# Varying a nanobody against a putative pterin-4-alpha-carbinolamine dehydratase

The target is a putative pterin-4-alpha-carbinolamine dehydratase from the Terrabacteria group: MALLTPEEIRARLTALPDWHLAADGIRKTYSFPDFRKAINFVNAVADIAEARQHHPEIAIRYNKVTLTSLSHDVGQVTERDLELAEQLEQIPL

The starting nanobody, numbered sequentially along its chain: QVQLQESGGGLVQPGGSLRLSCAASGSISSFILVGWYRQPPGKQREWVATIFSSGDTNYADSVKGRFAISRDNAKNTVYLQMNDLKPEDTAVYYCNALGKGRTSWGQGTQVTVSS

Co-folded model of the target and the binder:
């Protein structure tokens, strides 16, 4: 797995609306009209993450869901994190 | 790999109704969601409606109150009931399903609402 520089990561993130590079991975916060719709999204995220065997940190605060992805075996953001984010952006809401 | 096939498109007058079907070929054992999209002439594909495995549904604002998405587990089919159709609903309609981390698309069915 090729290591990515912060510049390469940020270039990839330009195609991923509202994803940004943080100290602990790539992150996006989603907002929903209500809690039930937030949970529907979380269940779709879980389905994708399990199939890919690569799981984000998921924080749920009522109608807001914050996803943070990092490759812990490498200790940095990798292609796996970016590919996960790309697929998650295709979840219809 | 599951294949999806849309059917039920056609020509309809404004104010009319049409029901689209999205049938899965092969096993549809664990879709987490199924959605309908449409591509109007000369425009980008846009989301229309989603049904989750829980039975919960979401709709685009442009179709709320006129369209209804539903699921028949026995027939392995998802439906889009379209009522009070308008010329702006003219598009190729596609179904899409997410399950086991894989996204599947149908081939599309044409809906034409003639003025």
């Amino acid at each position: 797995m090729a290591l990515l520089t912060p510049e390469e990561i940020r270039a990839r993130l330009t195609a991923l609306p509202d994803w940004h590079l943080a100290a602990d991975g790539i992150r996006k916060t989603y907002s929903f009209p209500d809690f039930r719709k937030a949970i529907n999204f979380v269940n779709a995220v879980a389905d994708i993450a399990e199939a890919r065997q690569h799981h984000p940190e998921i924080a749920i605060r009522y109608n807001k869901v914050t996803l943070t992805s990092l490759s812990h075996d490498v200790g940095q953001v990798t292609e796996r994190d970016l590919e996960l984010a790309e697929q998650l952006e295709q979840i219809p809401l | 790999q599951v294949q999806l096939q849309e059917s039920g498109g056609g020509l309809v007058q404004p104010g009319g109704s049409l029901r689209l079907s999205c049938a899965a070929s092969g096993s549809i054992s664990s879709f987490i969601l199924v959605g309908w999209y449409r591509q109007p002439p000369g425009k980008q594909r846009e989301w229309v409606a989603t049904i989750f495995s829980s039975g919960d549904t979401n709709y685009a604002d442009s179709v709320k109150g006129r369209f209804a998405i539903s699921r028949d587990n026995a027939k392995n089919t998802v439906y889009l009931q379209m009522n009070d159709l308008k010329p702006e609903d003219t598009a190729v309609y596609y179904c899409n399903a997410l399950g086991k981390g894989r996204t599947s698309w149908g081939q599309g069915t044409q809906v034409t609402v003639s003025s």

All structures and binding outcomes here are computed predictions, not measurements.

1. With leucine in place of Phe52 and tyrosine in place of Asp56, predicted binding is about equal to that of the starting design, our first incumbent. Originally, both CDR2 residues touch the target's Asn40, and Asp56 also reaches its Arg36. The variant docks differently, with both new side chains against the target's Pro92, so a similar outcome can hide a different interface. Neither change is kept.

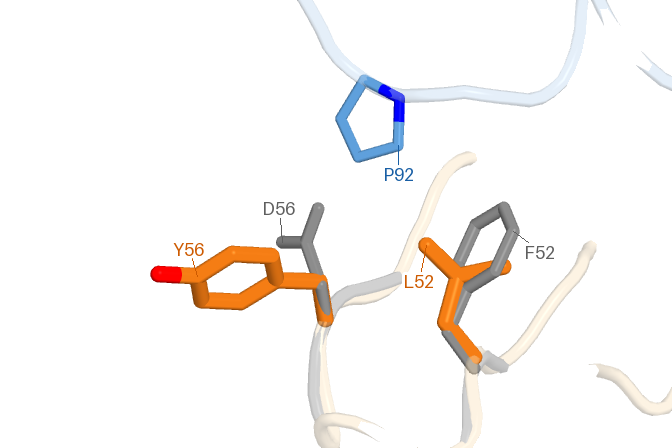
Leu52 and Tyr56 near the target's Pro92, with the old binder laid onto the new pose, old side chains gray, new ones orange and target residues blue. In every panel, a dashed line is a polar contact in that particular model; the text follows the consensus of the predictions, so the two can differ.

2. Given valine in place of Ile32, the model expects improved binding. This CDR1 residue still rests on the target's helical Asn43, Ala44 and Asp47, while the backbone of binder Thr57 gains a hydrogen bond to the target's Lys37. The shorter branch may let the nanobody settle more comfortably. This variant becomes the incumbent.

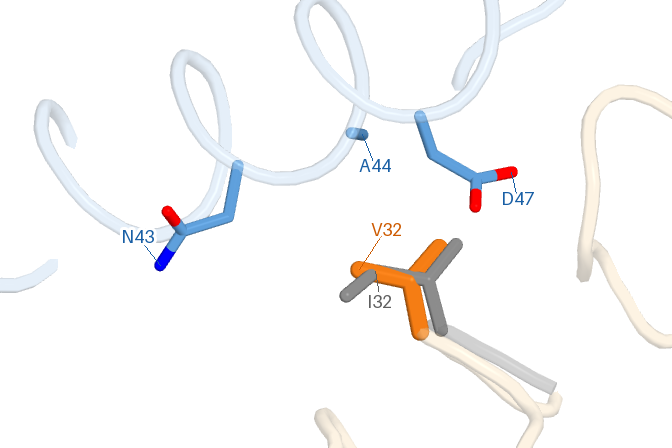
Valine in place of Ile32, beside the target's Asn43, Ala44 and Asp47.

3. Once proline is introduced in place of Lys100, the predicted interaction weakens sharply. In the incumbent, this CDR3 residue hydrogen-bonds through its backbone to the target's Asp47, whereas the variant cannot be placed reliably. Proline restricts the backbone and has no amide hydrogen, which may disrupt the loop's present arrangement. Lys100 stays.

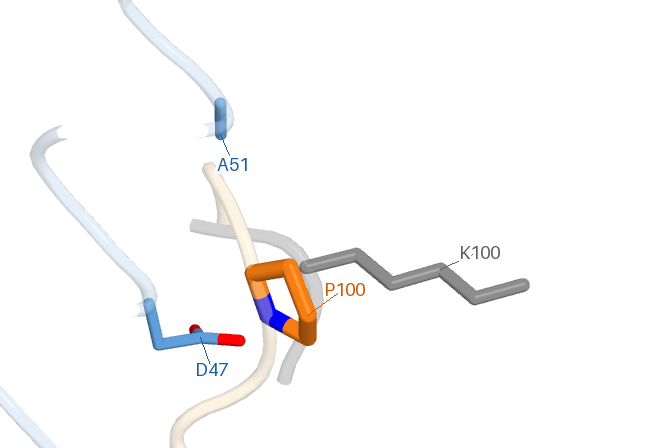
Proline in place of Lys100, laid onto the earlier pose near the target's Asp47 and Ala51.

4. Arginine in place of Asn58 marks a large predicted regression from the incumbent. Asn58, in CDR2, only grazes the target's Lys37 and Leu93, yet its replacement leaves no convincing docking. A long, positive side chain may be crowded or repelled near the target's Lys37 and Arg36. The change is dropped.

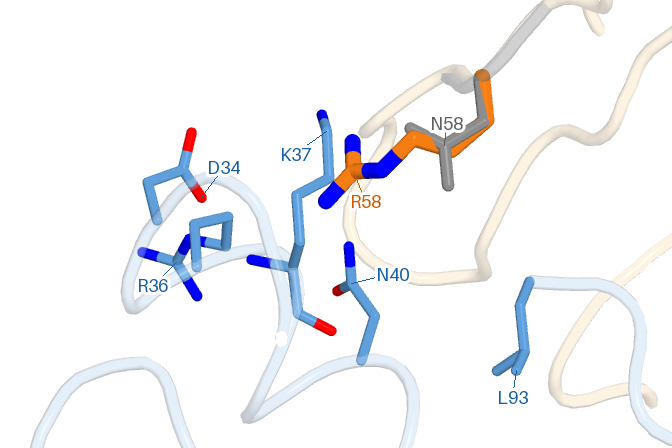
Arginine in place of Asn58, laid onto the earlier pose near the target's Arg36, Lys37, Asn40 and Leu93.

5. The variant with tyrosine in place of Val32 is predicted to bind far more weakly than the incumbent. Valine fits against the target's Asn43, Ala44 and Asp47, but with tyrosine the model finds no dependable arrangement. Since valine also outperforms isoleucine, space against this helix is probably tight. Val32 stays.

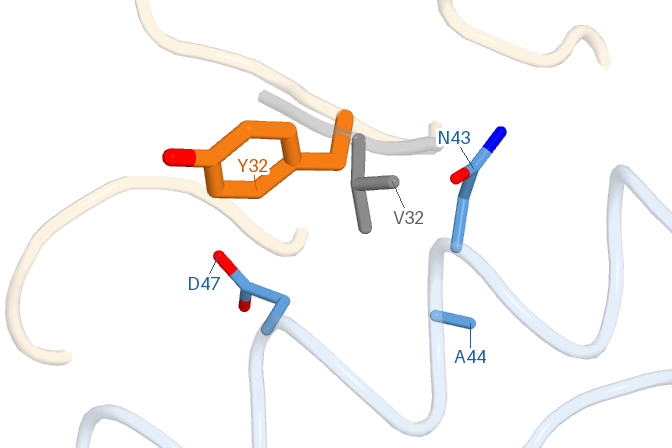
Tyrosine in place of Val32, laid onto the earlier pose beside the target's Asn43, Ala44 and Asp47.

6. Arginine in place of Ser53, together with valine in place of Thr57, is likely beneficial for binding. Neither serine nor arginine holds a steady target contact at this stage, and Val57 merely brushes the target's Lys37, where Thr57 made a backbone hydrogen bond. These contacts do not explain the gain, and neither CDR2 change is tested alone. Both enter the incumbent.

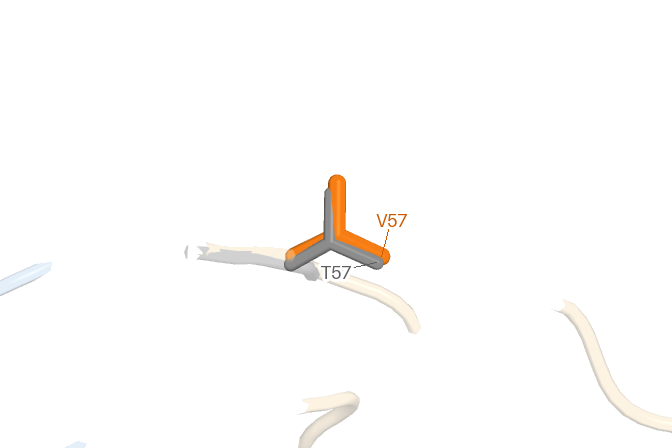
Valine in place of Thr57, with no target residue close enough to draw.

7. With proline in place of Lys100 and phenylalanine in place of Gly101, predicted binding is far better. The old residues' backbone hydrogen bonds, to the target's Asp47 and, from Gly101, its Gln87, give way as the pose shifts. Both new residues lie against the target's Ala51, Phe101 also meets its Arg52, and the Pro100 backbone hydrogen-bonds to that arginine.

Elsewhere, binder Val32 trades the target's Asn43 for Ile48, binder Thr50 reaches Pro92, and binder Phe52 reaches Ala44. Binder Ser54 loses a hydrogen bond to the target's Asn40, and binder Asp56 leaves Arg36. The added nonpolar contact plausibly outweighs the lost hydrogen bonds. Proline alone fared badly in an earlier incumbent, so its effect seems to depend on context, and phenylalanine is never tested alone. The pair is carried forward.

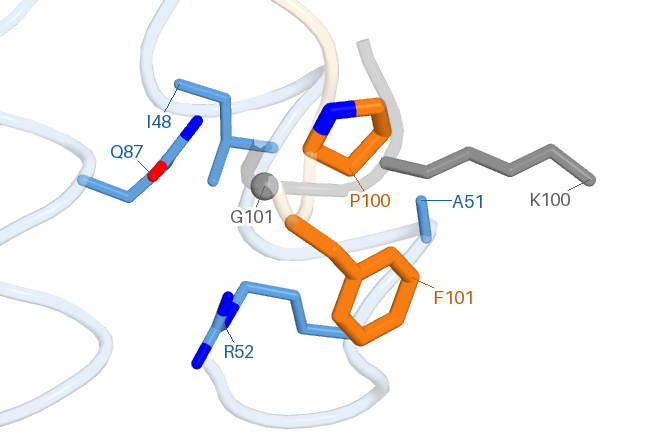
Pro100 and Phe101 near the target's Ile48, Ala51, Arg52 and Gln87, with the old binder laid onto the new pose.

8. Given tryptophan in place of Leu98, the model expects greatly diminished binding. This CDR3 leucine nestles among the target's Gln87, Gln90 and Ile91, where a helix runs into the terminal loop. The variant has no trustworthy pose, suggesting that the rigid double ring is too large for the space. Leu98 stays.

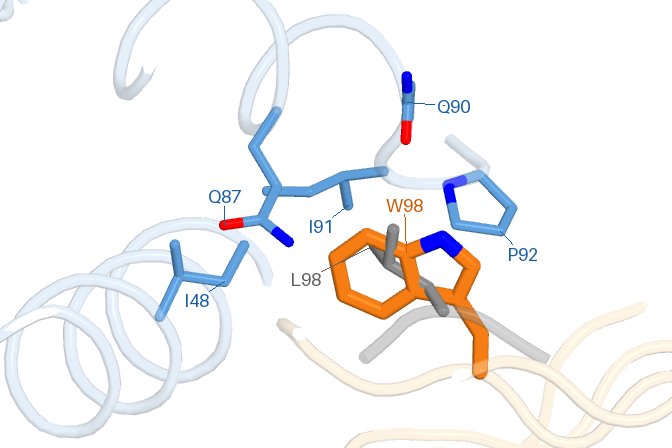
Tryptophan in place of Leu98, among the target's Ile48, Gln87, Gln90, Ile91 and Pro92.

9. Once alanine is introduced in place of Gly99, the predicted interaction persists essentially unaltered. Either CDR3 residue hydrogen-bonds to the target's Gln87 through its backbone, and the added methyl group finds no contact of its own. The incumbent keeps glycine.

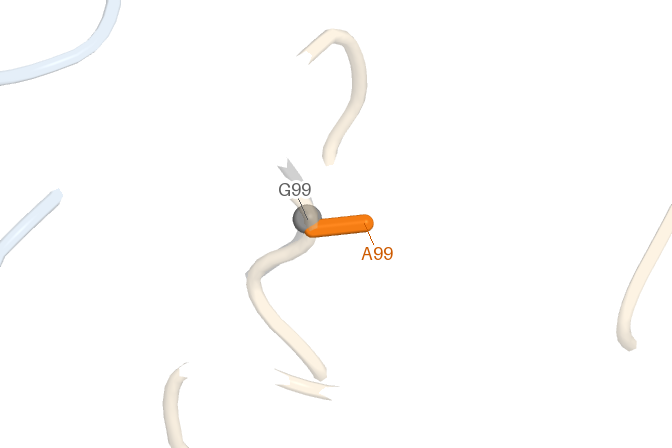
Alanine in place of Gly99, with no target residue close enough to draw.

10. Glutamate in place of Asp56, with aspartate in place of Asn58, brings no appreciable predicted change from the incumbent. Position 56 still touches the target's Asn40, and position 58 turns a simple contact with its Lys37 into a salt bridge. Such a pairing may gain little if both charges are already well served by water. Neither change is kept.

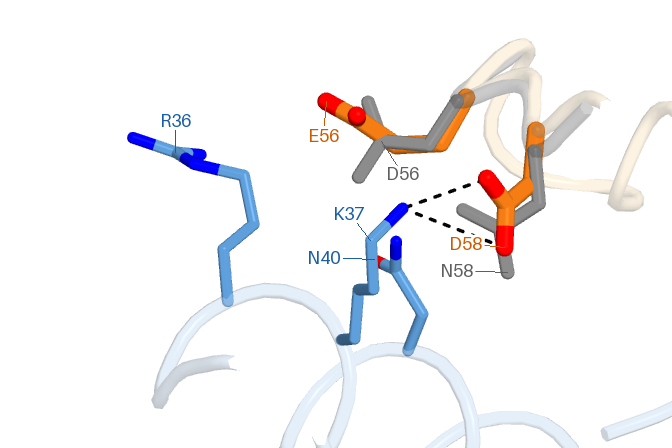
Glutamate in place of Asp56 and aspartate in place of Asn58, near the target's Arg36, Lys37 and Asn40.

11. The variant with glutamate in place of Asp56 and alanine in place of Gly99 is predicted to bind more weakly than the incumbent. Both positions keep their contacts, with the target's Asn40 and Gln87 respectively. Binder Leu33 even gains the target's Ile91, and binder Asn58 hydrogen-bonds to its Lys37, so the contacts do not account for the decline. Each change has appeared in a neutral variant, but this combination is discarded.

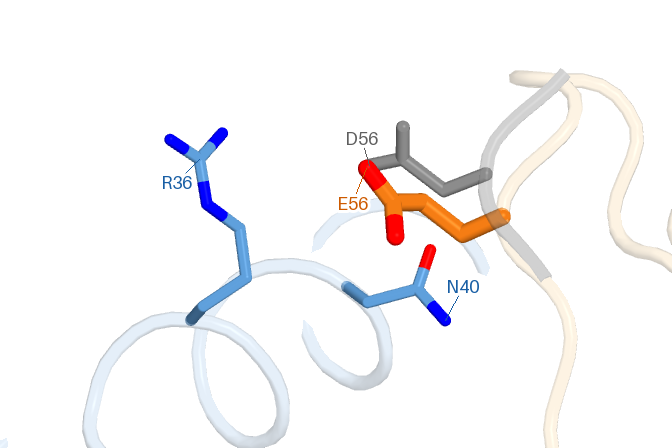
Glutamate in place of Asp56, near the target's Arg36 and Asn40.

12. Proline in place of Val32, together with arginine in place of Leu33, is likely very detrimental to binding. In the incumbent, Val32 covers the target's Ala44, Asp47 and Ile48, and Leu33 meets its Pro92. The variant yields no reliable complex. Proline could distort CDR1, and arginine could push a charge into a nonpolar patch, but their effects cannot be separated. Both are dropped.

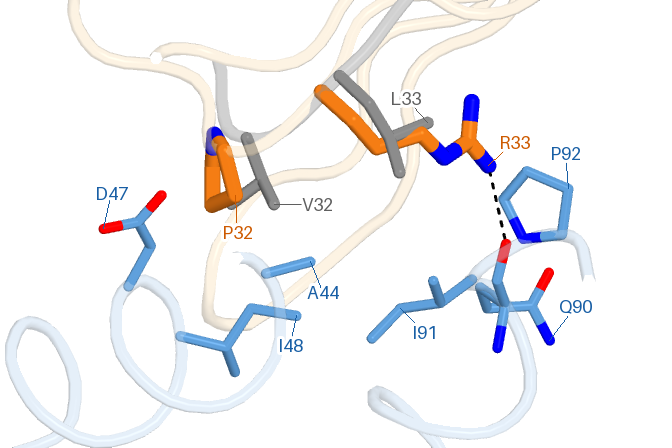
Proline in place of Val32 and arginine in place of Leu33, near the target's Ala44, Asp47, Ile48, Ile91 and Pro92.

13. With aspartate in place of Asn58 as the only change, predicted binding is about equivalent. Aspartate keeps the contact with the target's Lys37 and adds a salt bridge to it, while binder Asp56 pairs with the target's Arg36. This positive patch seems to accept a negative charge, in contrast to the earlier arginine, without rewarding it. Asn58 stays.

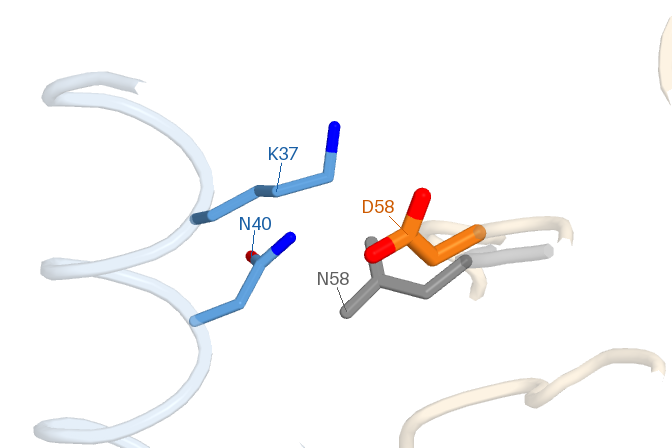
Aspartate in place of Asn58, near the target's Lys37 and Asn40.

14. Given aspartate in place of Asn58 and alanine in place of Gly99, the model expects much the same binding. The salt bridge to the target's Lys37 forms again, and the backbone hydrogen bond to its Gln87 survives. Two individually neutral changes remain neutral together, and the incumbent stands.

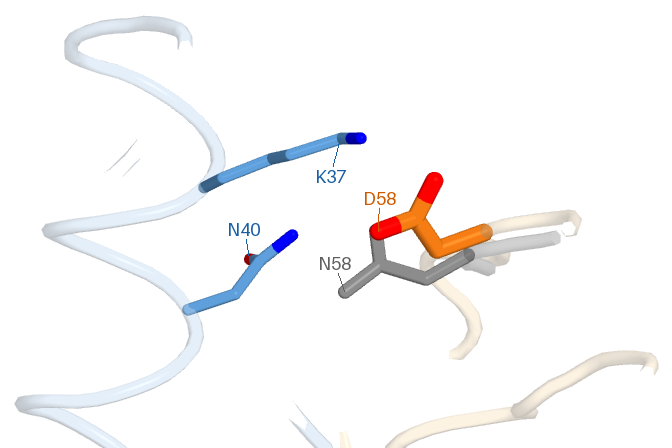
Aspartate in place of Asn58 in the Ala99 variant, near the target's Lys37 and Asn40.

15. Once methionine is introduced in place of Leu33 and aspartate in place of Asn58, the predicted interaction weakens. Asp58 again pairs with the target's Lys37, and Met33 touches its Ile91 as well as Pro92. However, binder Thr50 loses the target's Pro92, and binder Phe52 loses Ala44. Because Asp58 alone is neutral, methionine is the likelier cause, its longer chain perhaps easing these neighbors off the surface. Neither change is kept.

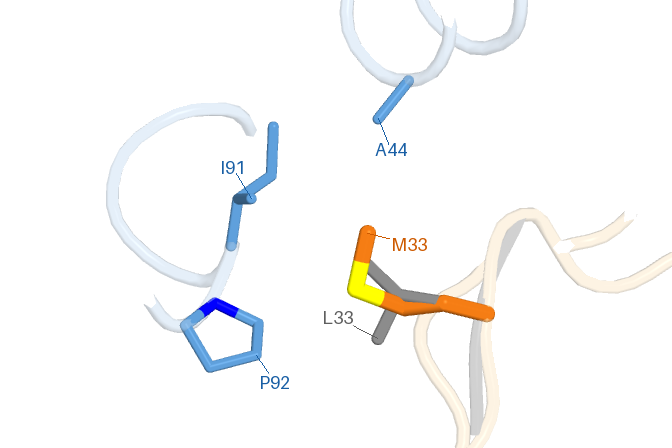
Methionine in place of Leu33, near the target's Ala44, Ile91 and Pro92.

16. Asparagine in place of Ser54, with alanine in place of Gly99, makes little predicted difference. Ser54 in CDR2 has no steady target contact, and asparagine only skims the target's Asn40 and Asn43, probably too lightly to matter. Ala99 retains the backbone hydrogen bond to the target's Gln87. The incumbent is unchanged.

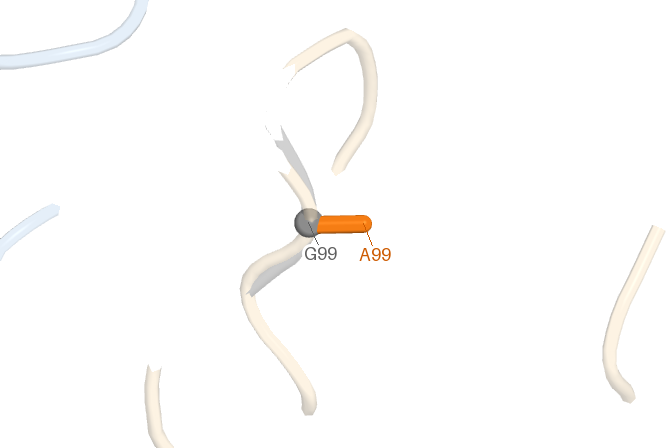
Alanine in place of Gly99 in the Asn54 variant, with no target residue close enough to draw.

17. The variant with leucine in place of Phe52 is predicted to bind more weakly than the incumbent. Phenylalanine spans the target's Asn40 and Ala44, whereas leucine reaches only Asn40, so the broad ring appears to cover this helix better. The first variant tolerated leucine, but alongside Tyr56 and in a different pose. Phe52 stays.

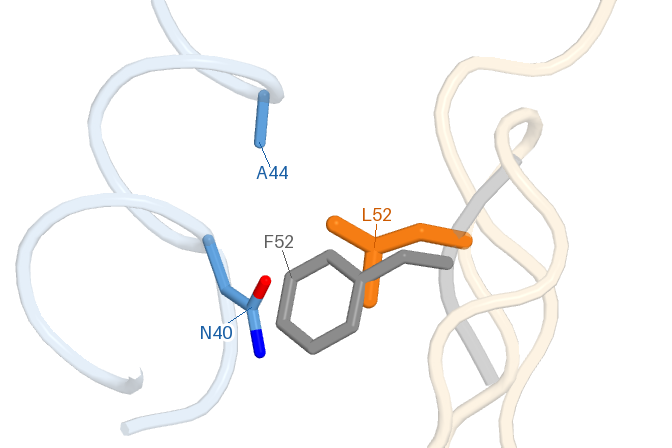
Leucine in place of Phe52, near the target's Asn40 and Ala44.

The best design overall is variant 7, which carries Val32, Arg53, Val57, Pro100 and Phe101 and is predicted to bind far better than the starting nanobody, with a confidently modelled interface.

Its sequence is: QVQLQESGGGLVQPGGSLRLSCAASGSISSFVLVGWYRQPPGKQREWVATIFRSGDVNYADSVKGRFAISRDNAKNTVYLQMNDLKPEDTAVYYCNALGPFRTSWGQGTQVTVSS

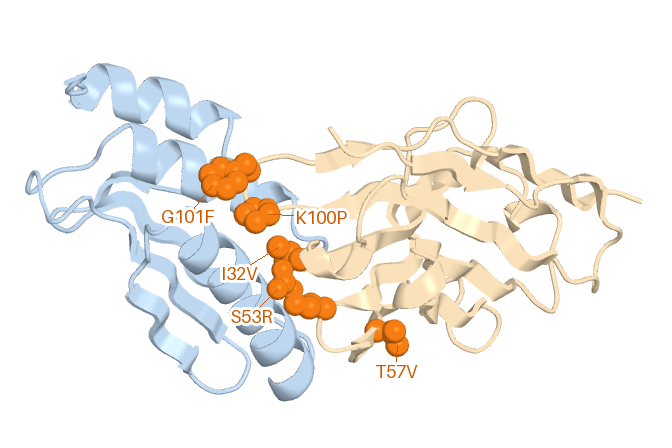
The final complex, with the target pale blue, the binder pale orange and side chains that differ from the start as orange spheres.

The predictions favor a binder that lays well-fitted nonpolar side chains along the target's helix from Asn40 to Arg52 and against its Ile91 and Pro92. On the helix, that means a compact valine at binder position 32 over Ala44, Asp47 and Ile48, and an aromatic ring at 52 over Asn40 and Ala44. The Pro100 and Phe101 pair continues this coverage over the target's Ala51 and Arg52. Leucine suits binder position 98, against the target's Gln87, Gln90 and Ile91. It also suits position 33, which joins binder Thr50 and framework Trp47 around the target's Pro92.

Polar contacts complete the modelled interface. The backbones of binder Gly99 and Arg102 hydrogen-bond to the target's Gln87, and binder Arg53 now forms a salt bridge with its Asp47, though that bridge's contribution is untested. Near the target's Lys37, asparagine or aspartate serves at binder position 58, and extra salt bridges bring no predicted gain.

The predictions argue against bulky rings at binder positions 32 and 98, arginine at 58, leucine at 52 in this pose, and probably methionine at 33. They also disfavor Pro100 beside the original Gly101, Pro32 with Arg33, and Glu56 with Ala99.